Changing a minibinder against a bacterial acetyltransferase

The target, an acetyltransferase from the Terrabacteria group: MNADDYIIRLERTEDHREVENLVRESFWNVYRLGCSEHYVLHVLRDDPAFIKELDFVMEQDGRLIGQNMLMKTVIEADDGKVIPVLTMGPISITPELKRKGYGKALLAYSLEKATGLGYGAVLLEGNIGFYGKCGFTYAREFGIPATMTCRKAWMTPFSSARN

The starting binder, 76 residues long: MRRYRVRMVDRKSGRVLLDRVIEVPRSLQVLPAFRELVAEHGYEIVALPDERDDGTWEVWQSKGDPDVLTTLKEVA

Predicted starting complex, target first:
Amino acid sequence: MNADDYIIRLERTEDHREVENLVRESFWNVYRLGCSEHYVLHVLRDDPAFIKELDFVMEQDGRLIGQNMLMKTVIEADDGKVIPVLTMGPISITPELKRKGYGKALLAYSLEKATGLGYGAVLLEGNIGFYGKCGFTYAREFGIPATMTCRKAWMTPFSSARN
Amino acid sequence: MRRYRVRMVDRKSGRVLLDRVIEVPRSLQVLPAFRELVAEHGYEIVALPDERDDGTWEVWQSKGDPDVLTTLKEVA
């Protein structure tokens, strides 16, 4: 079944434990022995950067198979102006379903919702091979400072026209 | 300020090796502060598996005495 019956919705309080378990399983031993990304997500929900309207879960067959959350951050322009943008917390797809398009679908949904709420850019550090397929490119192509040379950005077409 | 209790207890003897509250302005800052504190005692954190029902997080570590249980919990 090629994802015919999944849904994407906002995280609910009752999802918190299952989502944290999903994140742990998704990141376990990927970057280092063990992981702490599920704890980062746990504490993020109480942080001022948290945006409950951009905190998504993907559900299939009555269980959670993915999660993504966008959060507030800023960039500092050369003149010292502080520009509000978004960054991304952990994005997870259950290990058994990785590389089957679910991650791309979840991220595309998240960016569409962020645009609908008036946000113009998302910055992240991540693999250009995957994120490039989701409309991300190197942040320097949008004039973002060299201190962010490893970062990738997705820009709404309207926001890009303004820069 | 957010406050977090860090405890290190020898499971065999019950001896408390560390019982300290760390304070950070934002919840996202707790993990770096926690890692620094336990590293001062010779431990390296690899995972925080699951939250217990009382809000306490057990810690898995790759270095240090394996009989020492390390925990992290937000407190008032």

The site on the target comprises a helix carrying R17, E20 and R24, a loop running through W28, L33 and C35, and a helix carrying H38, Y39, H42 and V43 that ends at D46 and D47. The binder meets it mainly with its first helix, third strand and adjoining loops. All structures and outcomes here are computed, not measured. Each trial modifies the best design so far, the incumbent, and the changed residues are always the binder's.

The first trial pairs S27A with P49V. Helical S27 hydrogen-bonds to the backbone of target V43, and loop residue P49 bonds through its backbone to target R24. The pair is expected to weaken the complex. A27 still touches target V43 but has no hydroxyl to offer, and V49 only grazes target R24; either lost bond could matter.

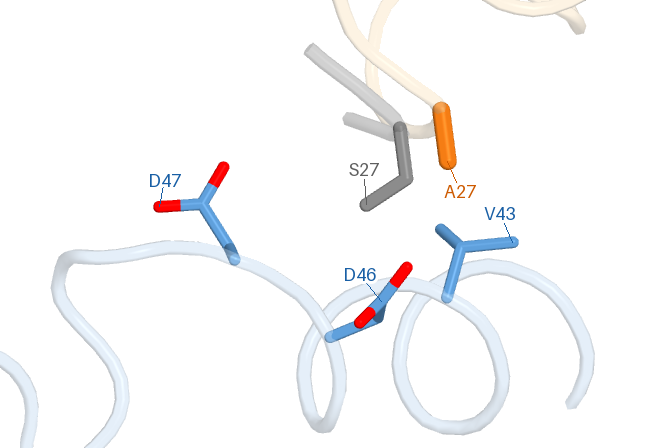
S27A near target V43, D46 and D47, with the old side chain gray, the new one orange and target residues blue. Only one of the repeated predictions is pictured each time, with dashes for its possible hydrogen bonds; some don't hold up in repeat predictions, and the text doesn't count them.

Next come L28M and V46T. Helical L28 rests against target L44 and D47, while V46, on the third strand, touches target L33 and pairs backbones with target C35. Predicted binding is about unchanged, so the incumbent stays. Contact with target L44 and L33 goes, but the backbone pairing survives and binder A47 picks up target G34, perhaps compensating.

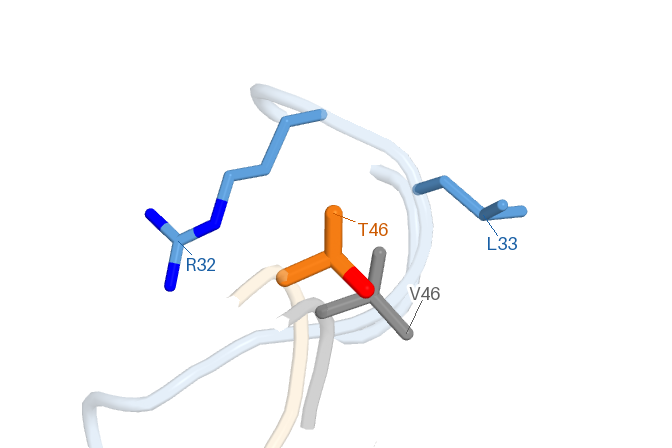
V46T beside target R32 and L33.

R35L replaces a helical arginine that hydrogen-bonds to target S36, and L72N a fifth-strand leucine lying against target Y39. The variant shows poorer predicted binding. N72 keeps that contact and adds a hydrogen bond, but L35 finds no lasting partner and binder L28 leaves target L44. The new bond apparently cannot cover the losses.

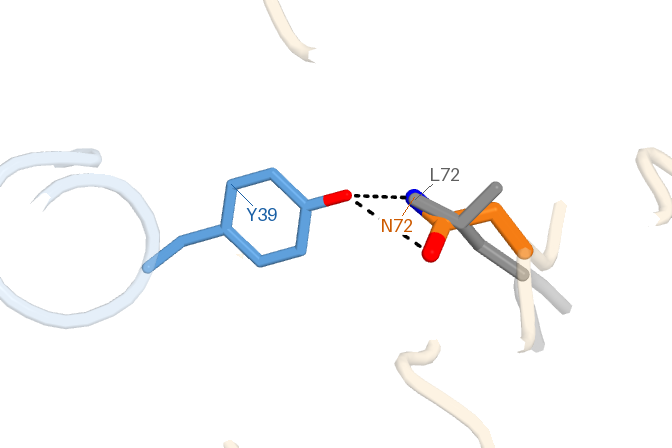
L72N beside target Y39.

D50S and E51K alter the loop after the third strand, where D50 forms a salt bridge with target R24 and E51 sits near the like-charged target E20. Engineered into the incumbent, they greatly loosen predicted binding. No reliable docking emerges. Lysine ought to suit a nearby glutamate, so I suspect the lost bridge, though the changes are not separated.

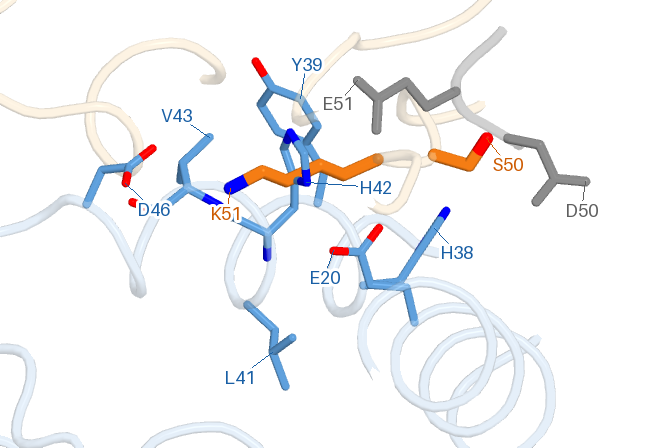
E51K and D50S laid onto the earlier pose, with target residues including E20, H38 and H42.

R52Y changes a loop residue that only brushes target R17, and L72A shortens the leucine against target Y39. The complex is expected to be much weaker. The binder's placement becomes uncertain; losing nonpolar cover on the target tyrosine is one possible cause.

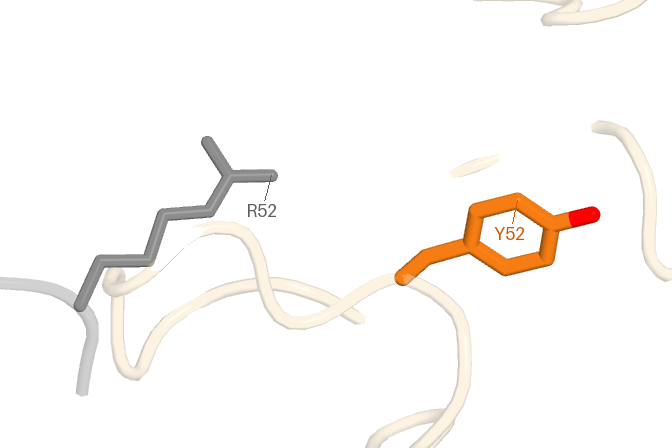
R52Y laid onto the earlier pose, with no target residue close enough to draw.

The next trial combines R2Y, Y4R and R26K. On the first strand, R2 makes a salt bridge and a hydrogen bond with target D46, and Y4 skims target Y39; loop residue R26 bridges to target D47. Together the changes weaken modelled binding. Y2 keeps the bond to the target's backbone and R4 bonds to target Y39, but both salt bridges disappear, which probably outweighs the new hydrogen bonds. Even lysine fails to hold target D47 here.

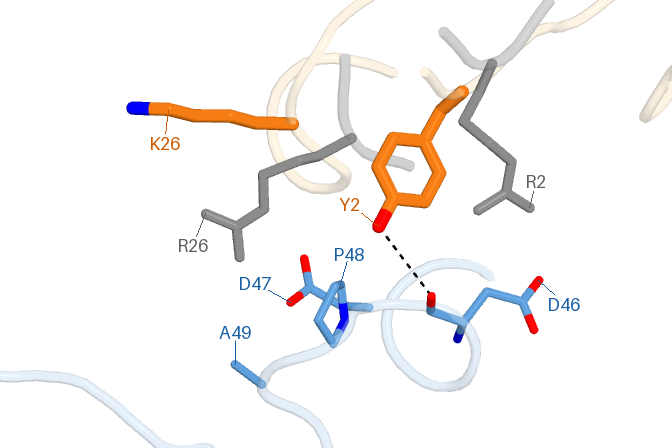
R2Y and R26K near target D46 and D47.

L28F enlarges the leucine against target L44 and D47. With it comes L48A, at a third-strand residue that contacts target Y39 and bonds through its backbone to target H38. The variant shows far poorer predicted binding. F28 retains only target L44, and A48 keeps the bond but cannot reach target Y39. Binder W57 also loses target H38, suggesting that packing around this helix has opened.

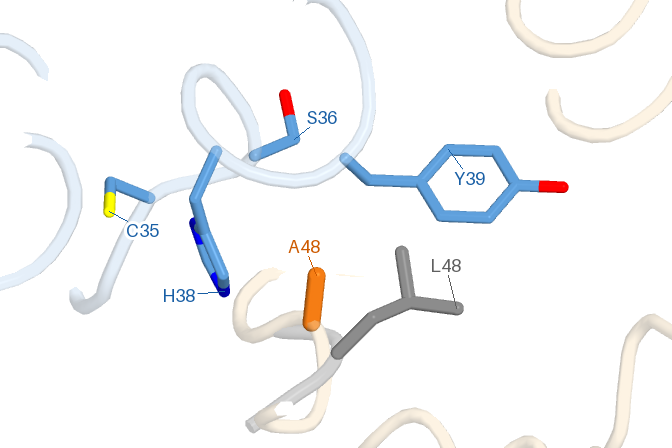
L48A beside target C35, S36, H38 and Y39.

R2F and R26V replace the arginines paired with target D46 and D47, while D53N changes a loop residue at the fringe of target R17. In the model, binding loosens sharply. No trustworthy pose remains, plausibly because neither acidic target residue has its positive partner.

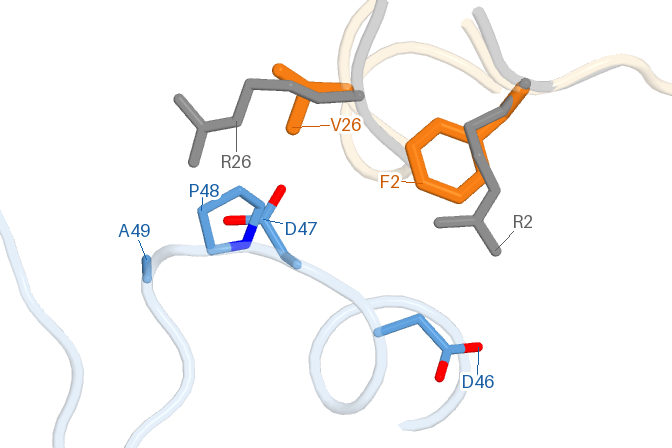
R26V and R2F laid onto the earlier pose near target D46 and D47.

R26H, L48T and D53Q revisit the partners of target D47, Y39 and, marginally, R17. They are expected to weaken the complex greatly. The docking is again unresolved. Histidine is short and mostly neutral and threonine offers less nonpolar surface than leucine, so either could contribute.

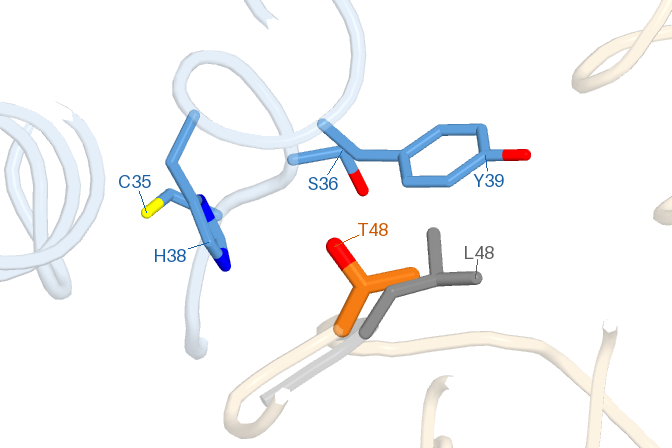
L48T near target C35, S36, H38 and Y39.

L28F returns with V30E and V46A. The old residues touch target L44 and D47, Y39, and L33 and C35, respectively. The combination strongly weakens predicted binding. There is no dependable pose to inspect, but a charge replacing helical V30 against an aromatic ring could be costly.

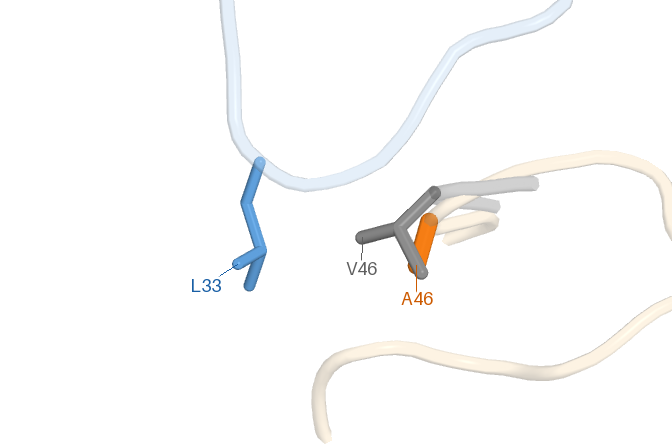
V46A laid onto the earlier pose beside target L33.

S27A, A47G and E51R follow. S27 bonds to target V43, third-strand A47 leans on target W28, and E51 lies near target E20. The variant shows poorer modelled binding. R51 does bridge to target E20 and touch target H42, but A27 loses its hydrogen bond and G47 hardly reaches target W28. Those losses may mask a useful charge reversal.

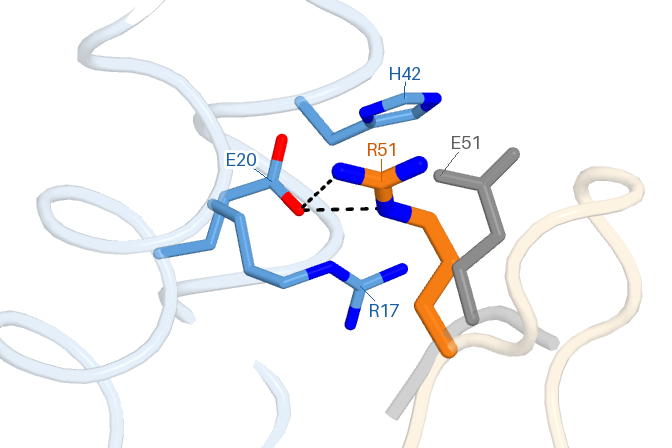
E51R among target R17, E20 and H42.

R2Y, L31A and D50P change the salt-bridge partners of target D46 and R24, and a helical leucine against target Y39. Built into the incumbent, they loosen predicted binding severely. The binder has no convincing placement, and with both charges and nonpolar bulk removed, no single cause can be assigned.

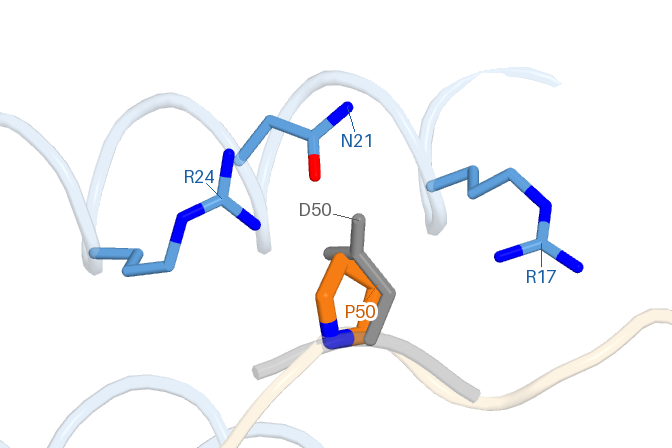
D50P laid onto the earlier pose near target R17, N21 and R24.

Y4W, A47S and P49L alter the residues that skim target Y39, lean on target W28 and bond to target R24, respectively. This set is expected to strengthen the complex, and it becomes the incumbent. W4 lies against target Y39 and V43. S47 keeps target W28, touches G34 and hydrogen-bonds to the C35 backbone. The backbone of L49 bonds to target H38, as proline, lacking an amide hydrogen, could not have done as a donor. Binder L48 now pairs with target C35, and binder S27 trades its bond to target V43 for a backbone bond to Y39. Fuller packing and a better-seated strand probably help, but the changes share the credit.

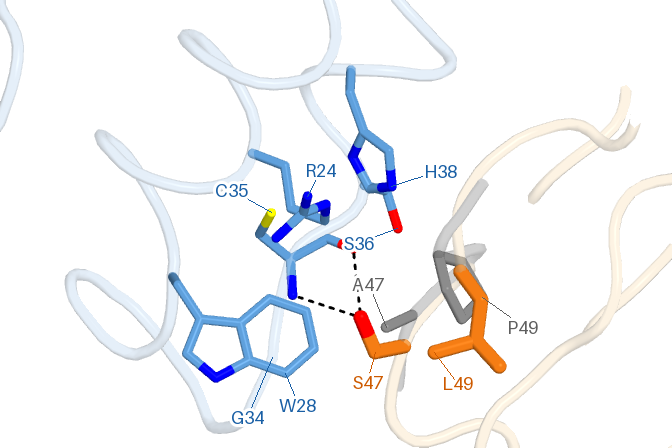
A47S and P49L near target R24, W28, G34, C35 and H38.

On this background, L28F and L49F replace leucines that respectively contact target V40 and L44 and bond to target H38. The changes weaken predicted binding. F28 loses target V40, F49 loses the bond, and binder L48 no longer pairs with target C35. The rings may be too bulky for the strand and helix to stay seated.

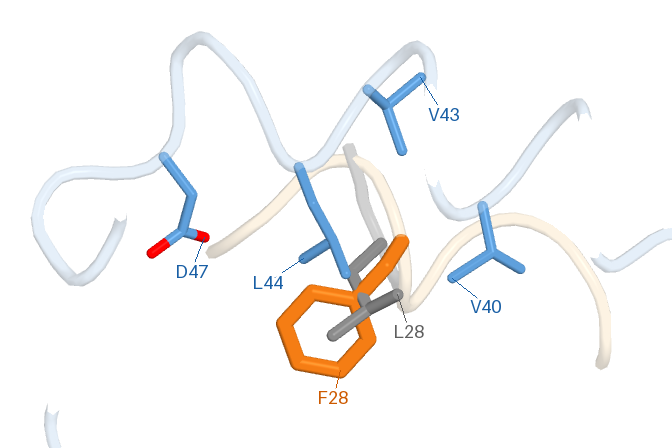
L28F among target V40, V43, L44 and D47.

S47R and L48P change the strand residues that bond to target C35 and lie against target W28 and Y39. The variant shows far poorer predicted binding. No credible pose is found. Proline cannot donate a backbone hydrogen bond, and arginine may crowd a space that serine fits.

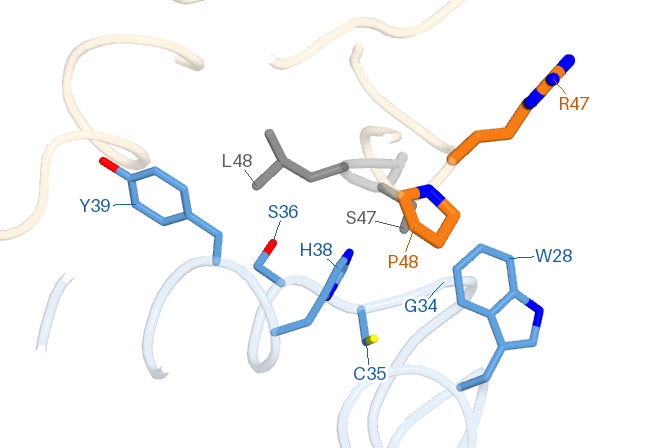
L48P and S47R laid onto the earlier pose near target W28, C35, H38 and Y39.

L49K and E51R act on the adjoining loop, where the backbones of L49 and E51 bond to target H38 and R17, and E51 still faces target E20. Engineered into the incumbent, they tighten predicted binding and are carried forward. Both backbone bonds persist, while R51 bridges to target E20 and both touches and hydrogen-bonds to target H42. Turning repulsion into attraction likely outweighs the nearness of target R17 and binder W60's lost contact with target W28 and L33, though L49K may contribute too.

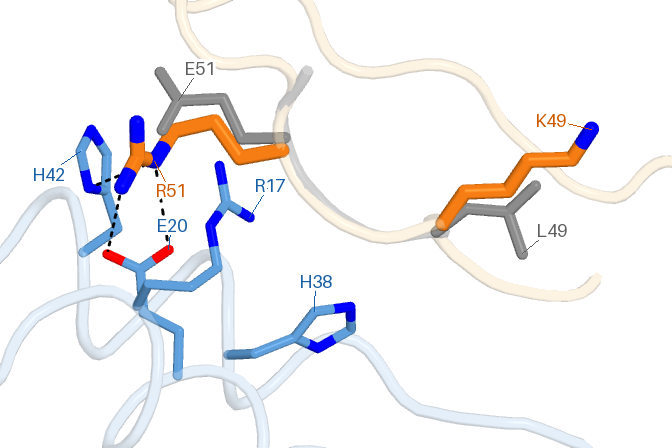
E51R and L49K near target R17, E20, H38 and H42.

V30D, V46W and W57Y change the valines against target Y39 and L33, and a fourth-strand tryptophan spanning target H38, Y39 and H42. The complex is expected to weaken greatly. Its geometry is uncertain; added charge, crowding and a smaller ring are all candidate causes.

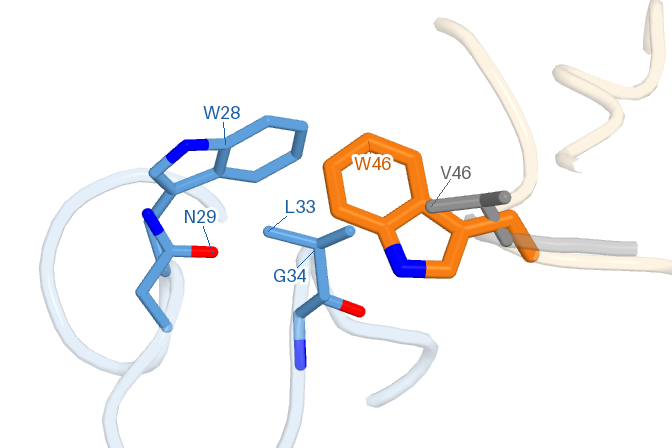
V46W laid onto the earlier pose near target W28, N29, L33 and G34.

W4Y and R26Q replace the tryptophan on target Y39 and V43 and the arginine bridging to target D47. They sharply weaken modelled binding. Y4 hydrogen-bonds to target Y39 but gives up the packing, Q26 has no stable partner, and binder R2 loses its bridge to target D46. Both nonpolar and charged anchors seem to suffer.

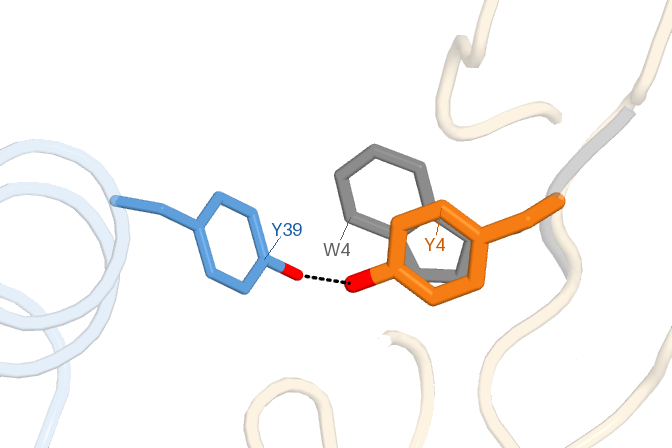
W4Y beside target Y39, with the old binder laid onto the new pose.

The best design overall carries Y4W, A47S, P49K and E51R. It is predicted to bind far better than the start, with a confidently modelled interface.

Its sequence: MRRWRVRMVDRKSGRVLLDRVIEVPRSLQVLPAFRELVAEHGYEIVSLKDRRDDGTWEVWQSKGDPDVLTTLKEVA

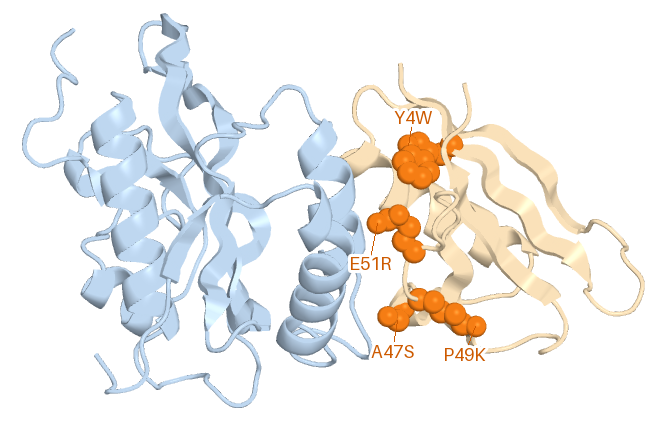
The final complex, target pale blue and binder pale orange, with side chains that differ from the start as orange spheres.

The predictions favor a nonpolar cradle around target Y39 and its helix, made from binder W4, V30, L31, L48 and W57, with an aliphatic residue at binder 28 and serine at 27. Along the target's C35 loop, they favor a small hydroxyl side chain at binder 47 and backbones at 48 and 49 free to hydrogen-bond, with binder R35 reaching target S36. Around this center they favor complementary charges: binder R2 and R26 for target D46 and D47, binder D50 and D53 for target R24 and R17, and binder R51 for target E20.

Variants that replace R26 or D50, put an acid at binder 30 or phenylalanine at 28, or substitute L48 all fare worse in the models. Every such change came with others, so these are patterns to avoid rather than isolated effects.